Q: What is the target, and where does the binder sit?

A: It is a Ruminococcus Xaa-Pro aminopeptidase, possibly one domain of it. The site combines a helical surface bearing several charged residues with loops near the C-terminus. All structures and binding effects here are computed, not measured.

Q: The target sequence is: MNQLPNIAAMLRAQQVQALLLTNDAPESIQYATGFGGLEGMVLITAAGKGFVLTDSRYIEAARARLTPLGFAVSVPPQGGPSAPALRALLEGEQITRLAFLAQCMSVQTHQRLTAALPDCTLEPLGEGLTRLRQIKDQDEIACLRQAQRIAEEAFDALLGQIKPGMQEKELAALLEYEMAKRGSERPSFDTILISGAKTSMPHGMPDTKPVAAGEFILVDFGAVVNGYHSDMTRTFALGSATERMRTVYSTVLAAQETGIRMLRAGVSCDQPHLAAHQVIRDAGFGDCFGHALGHCVGLEIHESPALSPRAKQHLEPGMVITVEPGIYLPGEFGVRIEDLLLIQPDGAEDLTHTPKKLLIL

The starting 83-residue minibinder is: GVDELIRQFEEAVRQFTAYGDLGSPAPAIALAVLIRAFEGNARTARDPSASADDRANAVEDMRMLVVWARYKVRRAADEKRRQ

Predicted starting complex, target first:
Amino acid sequence: MNQLPNIAAMLRAQQVQALLLTNDAPESIQYATGFGGLEGMVLITAAGKGFVLTDSRYIEAARARLTPLGFAVSVPPQGGPSAPALRALLEGEQITRLAFLAQCMSVQTHQRLTAALPDCTLEPLGEGLTRLRQIKDQDEIACLRQAQRIAEEAFDALLGQIKPGMQEKELAALLEYEMAKRGSERPSFDTILISGAKTSMPHGMPDTKPVAAGEFILVDFGAVVNGYHSDMTRTFALGSATERMRTVYSTVLAAQETGIRMLRAGVSCDQPHLAAHQVIRDAGFGDCFGHALGHCVGLEIHESPALSPRAKQHLEPGMVITVEPGIYLPGEFGVRIEDLLLIQPDGAEDLTHTPKKLLIL
Amino acid sequence: GVDELIRQFEEAVRQFTAYGDLGSPAPAIALAVLIRAFEGNARTARDPSASADDRANAVEDMRMLVVWARYKVRRAADEKRRQ
């Protein structure tokens, strides 16, 4: 994953002299360098030069990993990244206009840099880096596949351990253990494992509630491989399911399959959402689905574009995106079914292989 | 009917078992959970004292469990190839 040439080409195309990445945007540093958890400053020039200012904690690893990729890696005389070190670097490279990520940089950091760099104009980069990150290359896709595989294997292991009376938090901890055991760096996000009436709360968190026969269990979770996030949701029942539970489940599944069938390059991102919502509305649950159908994933769990009624960006090959309709009935239960899809010119590859037929254990 | 679903599920179990040791007990433990669920539904499907709705739901649940069992077979095959 060497993105230095691609970032430099984007800077040239936008007539931008250089881009500064700071730890306000750690995923952008990881995208640019392939080095997760690096603390420092990264400067990339339109000329194709990359510079990393770091400290004694990272210098050995950063040199070993980043020098072969074309980065000049150093510890400044001040012992770490500093405004004087950055100013000297910008002067040496004759940079008078420096781009930054306005969506990530704090006002305080911007003010400090402005004061420290009187001969340099700080300018927002706009969407250039976001657009590069939206299209995953083969190495990025391989990480996403592996993260999804880890999640699915962990879920399979969890199914073998579930018994009525176990607490939601106990099950969530077991799931996270099974993902870690299989090589996940960390949970992709705070694990959602909720049961019974709590399943109507899309952001409900696992607590001490024991799971019981006759309840849905909703599990929304993911693994992380080289910083790349997976995301999946399955809803299943213990012991039995009522006819209302079966009807709502089938409706969510039909909506999800409708959304997935629309995925291909060139489709406007609002259209899969509107189609899936129409299935839910036609079944009489139109007011019970109030979130976006999906979102892209990558080095962040939530990346643009979303599949939402306000989204006008068109899908492109190499985007990796969720499809996750739900129906939530306050005080009763909820259902969400979520897969992760790789957009292709004429369709999408489903990276989630776990069955979606209603499972009653 | 019910006899055909039993044959399909048992075939999937035989196929899974034929892969032998996959390096972890977890897949076999997860399959055992599916087997218990399938057997419970088979008993309900053939119980003349169960309601017609309960018997129909049990048959549909058996059909769903065949899908899950076949998925277990595909996972075992994939794991064996990686070994």

Every replacement is in the binder. What does L34F do?

A: L34, on helix 2, only grazes target L359 and L361. Computed binding goes down sharply, and no reliable binding position emerges. The ring may not fit here, but there are no contacts to confirm that.

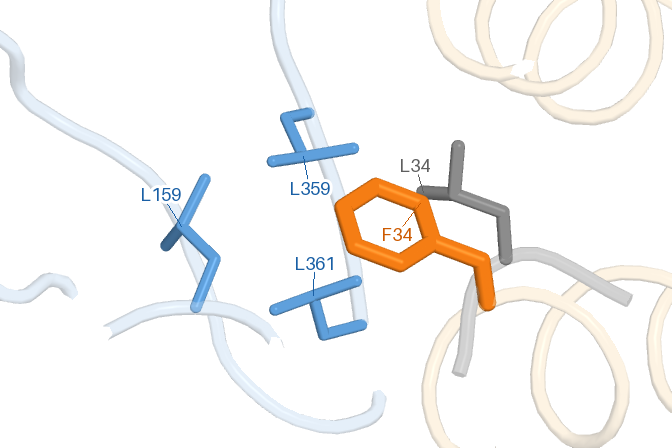
L34F near target L159, L359 and L361, with the old side chain gray, the new one orange and target residues blue. Only one of the repeated predictions is pictured each time, with dashes for its possible hydrogen bonds; the text goes by what most predictions agree on, which may be fewer bonds.

Q: And N57D?

A: N57, on helix 3, hydrogen-bonds to target E243 and rests against R246. The predicted loss is large, leaving the binder's placement uncertain. A negative charge beside E243 is a plausible cause.

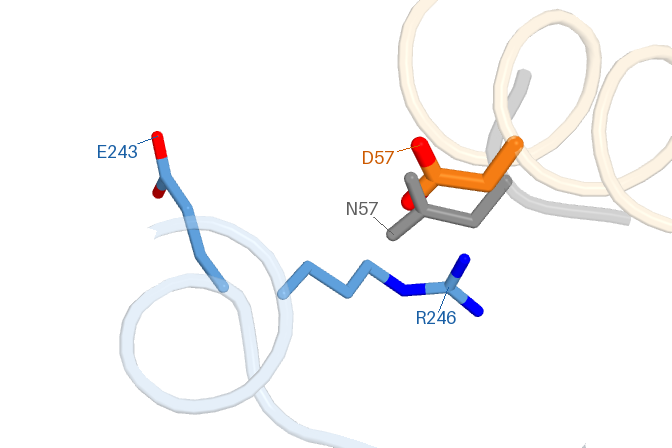
N57D with target E243 and R246.

Q: What about A30I with L34M?

A: On helix 2, A30 contacts target D156, while L34 skims L359 and L361. This variant badly underperforms in silico. It has no dependable docking arrangement, and neither replacement can be blamed alone.

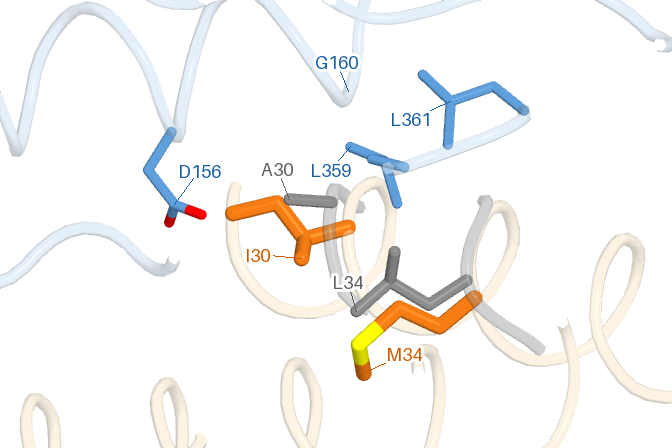
A30I and L34M laid onto the earlier pose, with target D156, G160, L359 and L361.

Q: How do D61N and R82V fare?

A: Both are on helix 3. D61 forms a salt bridge with target R246, and R82 forms one with E153 while lying against the similarly charged R149. Computed binding falls steeply, with no trustworthy pose. Removing both ion pairs may leave the helix poorly anchored.

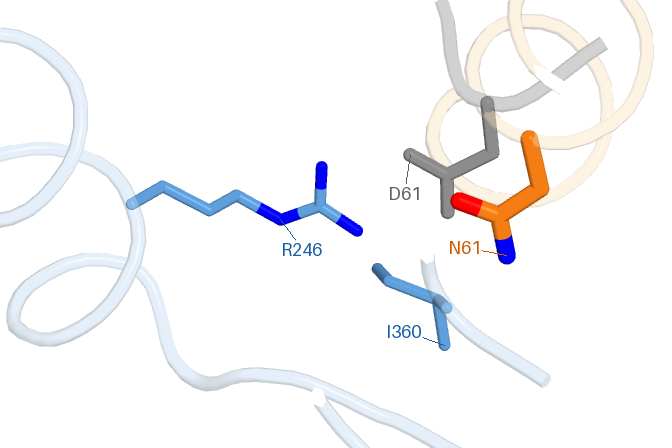
D61N with target R246 and I360.

Q: What happens with K72L?

A: K72, on helix 3, lies against target D156 in a salt bridge. The result is a large predicted gain, and this variant becomes the current lead. Leucine hardly reaches D156, and binder A30 eases away from it. However, binder Y71 now contacts and hydrogen-bonds to that aspartate, and binder R75 forms a salt bridge with it. Lysine may have kept these neighbors from a better arrangement.

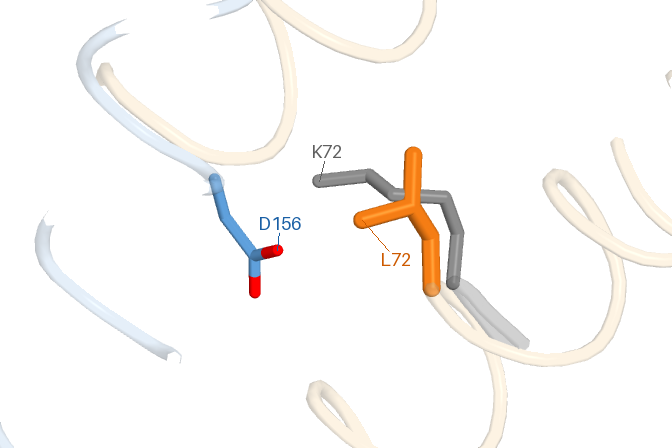
K72L with target D156.

Q: And S24D with I29M?

A: S24, in a loop, brushes target R182, and I29, on helix 2, sits against G160. The pair is expected to enhance affinity and joins K72L in the current lead. D24 forms a salt bridge with target R182 despite the nearby acid E153, while M29 spans G160 and Q161. Binder R82 also gains contact with target R149. Either replacement could account for the gain.

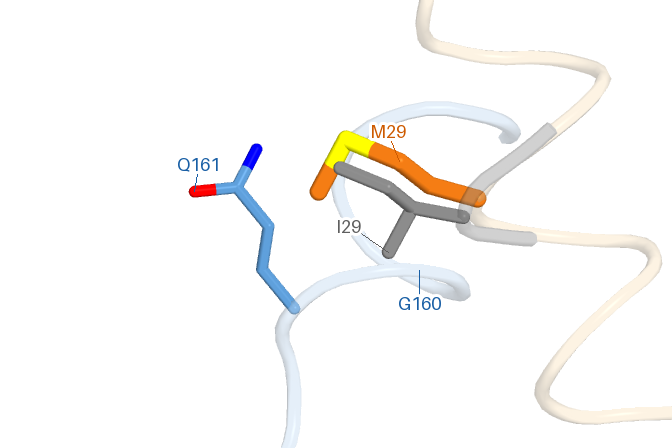
I29M with target G160 and Q161.

Q: What do A30T and M64W do?

A: A30 now lightly touches target D156 and G160, while M64, on helix 3, lies against K357 and L358. Computed binding goes down. T30 hydrogen-bonds to the backbone of D156 and G160, but W64 misses L358. Binder M29 loses its contacts, and binder V67 leaves target K357. The lost packing probably outweighs the new bonds.

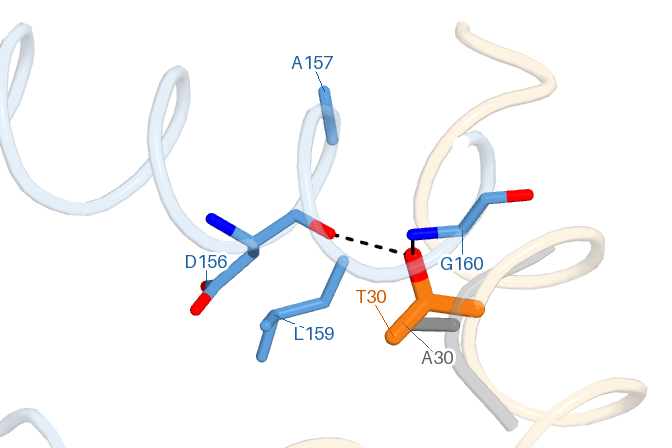
A30T with target D156, A157, L159 and G160.

Q: How about A30Q with D61W?

A: A30 skims target D156 and G160, and D61 pairs with R246. This variant is expected to reduce affinity greatly. The binder adopts a different pose, with W61 against target Q138 and I141, and Q30 just reaching I135 and E316. Losing the R246 salt bridge may contribute, although neither variant at position 61 isolates it.

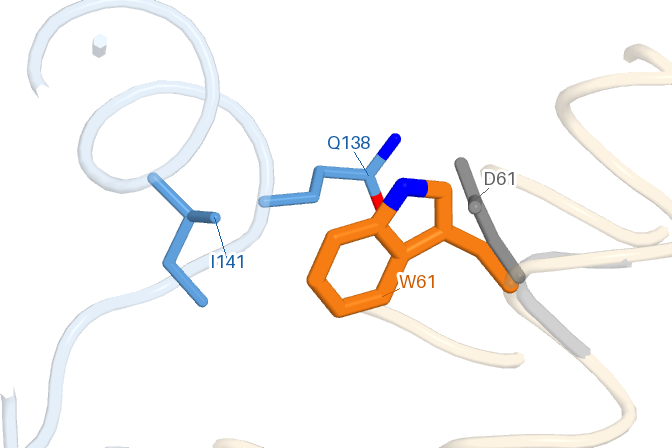
D61W with target Q138 and I141, the old binder laid onto the new pose.

Q: And D24S with W68H?

A: D24 pairs with target R182. W68, on helix 3, nestles among target F155, L159, T354, P355 and L359 and hydrogen-bonds to the K357 backbone. The variant underperforms in silico. H68 retains only P355, and S24 gives up the salt bridge. Histidine is probably too small and polar for this patch, though both replacements may matter.

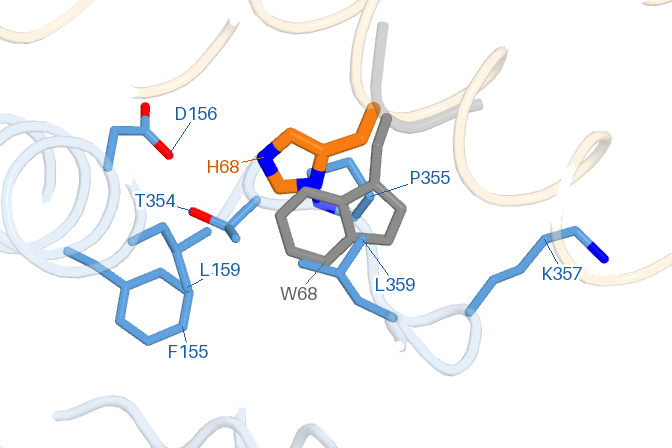
W68H with target F155, L159, T354, P355, K357 and L359.

Q: What comes of A26Y with V67M?

A: A26, on helix 2, meets target A157, and V67, on helix 3, meets P355 and K357. There is a large predicted loss. Y26 adds target Q161 and E178, but M67 loses P355, binder M29 loses Q161, and binder W68 loses its backbone hydrogen bond. The extra bulk may disturb how the helices sit.

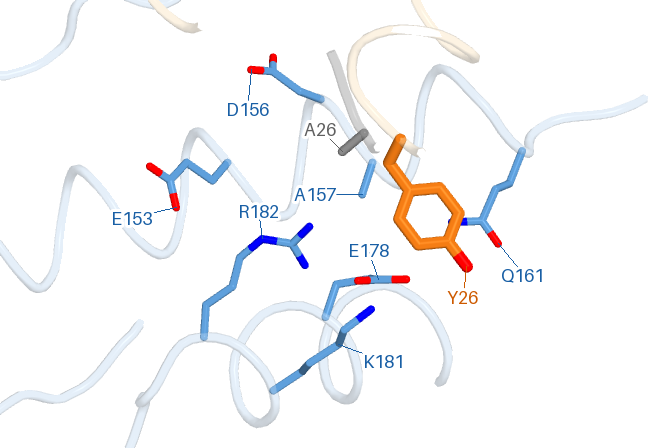
A26Y with target residues including A157, Q161 and E178.

Q: What about N57D together with V67E?

A: In the current lead, N57 rests against target R246, and V67 against P355 and K357. The pair is expected to reduce affinity. D57 gains a salt bridge to R246 but sits near the negative E243. E67 makes only faint contact, and binder W68 and Y71 lose their hydrogen bonds to target K357 and D156, respectively. Repulsion and looser packing could both contribute.

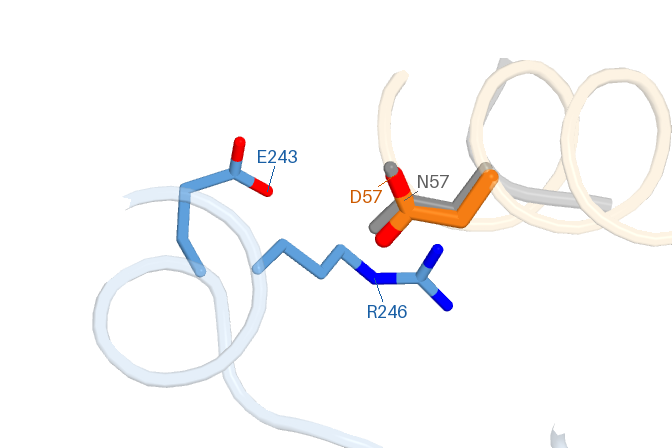
N57D beside target E243 and R246.

Q: And D24Y with L65F?

A: D24 has its salt bridge to target R182, and L65, on helix 3, grazes L359. Computed binding drops markedly. Each ring settles against the same partner, but the salt bridge disappears, as do the hydrogen bonds from binder W68 to target K357 and binder Y71 to target D156. The added aromatic contact seems a poor exchange.

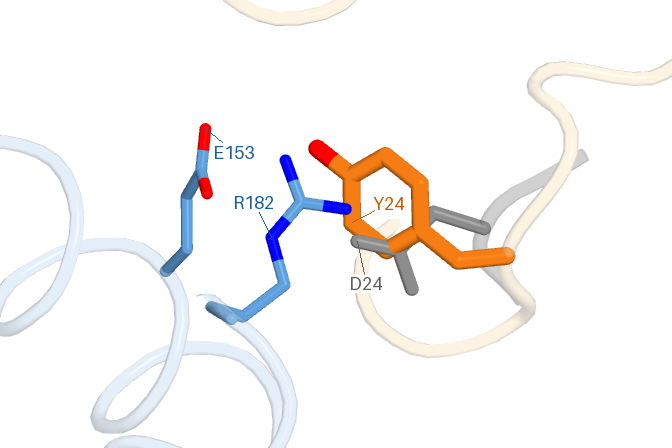
D24Y with target E153 and R182.

Q: What does W68Y do?

A: W68 covers the patch around target L159, P355 and L359 and bonds to the K357 backbone. Computed binding is essentially unchanged, so the current lead keeps tryptophan. Y68 loses F155 and that bond but retains L159, T354, P355 and L359. It also hydrogen-bonds to target D156 in place of binder Y71. Either large ring appears able to fill this space.

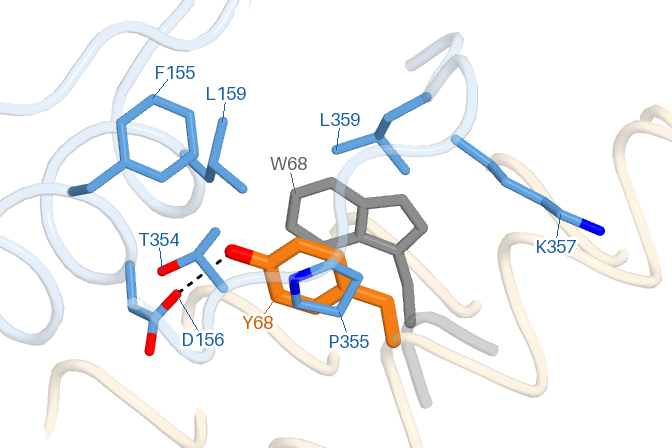
W68Y with target F155, D156, L159, T354, P355, K357 and L359.

Q: How do A30L and V33K fare?

A: A30 scarcely reaches target D156 and G160, while V33, also on helix 2, contacts G160 and L361. This variant outperforms the current lead in silico and takes its place. L30 lies against target D156 and L159. K33 keeps G160 and hydrogen-bonds to the backbone of L159 and I162. Fuller packing and an amine that reaches backbone carbonyls may offset the contacts lost with target F155, Q161 and L361, but the two replacements cannot be separated.

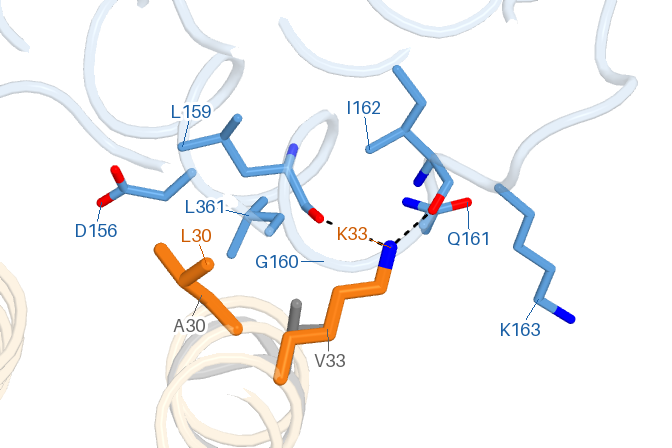
V33K and A30L with target residues including D156, L159, G160, I162 and L361.

Q: And L72H with R82E?

A: L72 brushes target D156, and R82 pairs with E153 beside the positive R149. The outcome is a predicted loss. E82 switches its salt bridge to R149, binder R75 picks up E153, and H72 presses against D156. A polar residue at 72 may again be unhelpful, but the contacts do not clearly explain the result.

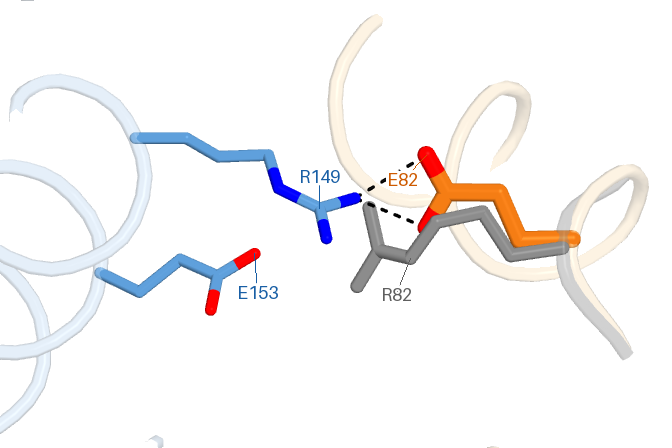
R82E with target R149 and E153.

Q: Which design ranks best overall?

A: The one carrying S24D, I29M, A30L, V33K and K72L. It has a confidently modelled interface and shows a large predicted gain over the start. Its sequence is: GVDELIRQFEEAVRQFTAYGDLGDPAPAMLLAKLIRAFEGNARTARDPSASADDRANAVEDMRMLVVWARYLVRRAADEKRRQ

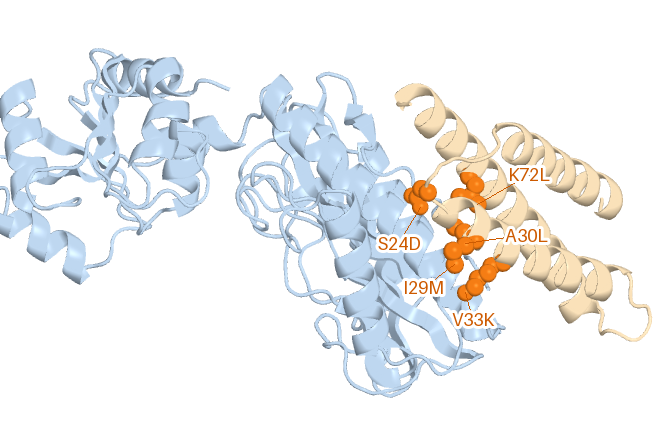
The final complex, with the target pale blue, the binder pale orange and side chains that differ from the start as orange spheres.

Q: What does this target want from a binder?

A: The predictions favor a nonpolar and aromatic face on helix 3, with binder M64, V67, W68 and Y71 along the target loop from H353 to L359. Tyrosine serves about as well at 68. Leucine is preferred to lysine at 72, apparently leaving target D156 available to binder Y71.

On helix 2, they favor a small A26, nonpolar M29 and L30 around target L159 and G160, and K33 reaching the target backbone. At the edges, they favor binder D24, D61 and R82 opposite target R182, R246 and E153, respectively, and a neutral N57 beside target E243. Many of these preferences rest on paired replacements.

They most directly disfavor phenylalanine at 34 and aspartate at 57. They also caution against removing the edge salt bridges, or adding bulk that gains one contact at the cost of the packing and hydrogen bonds around binder W68 and Y71.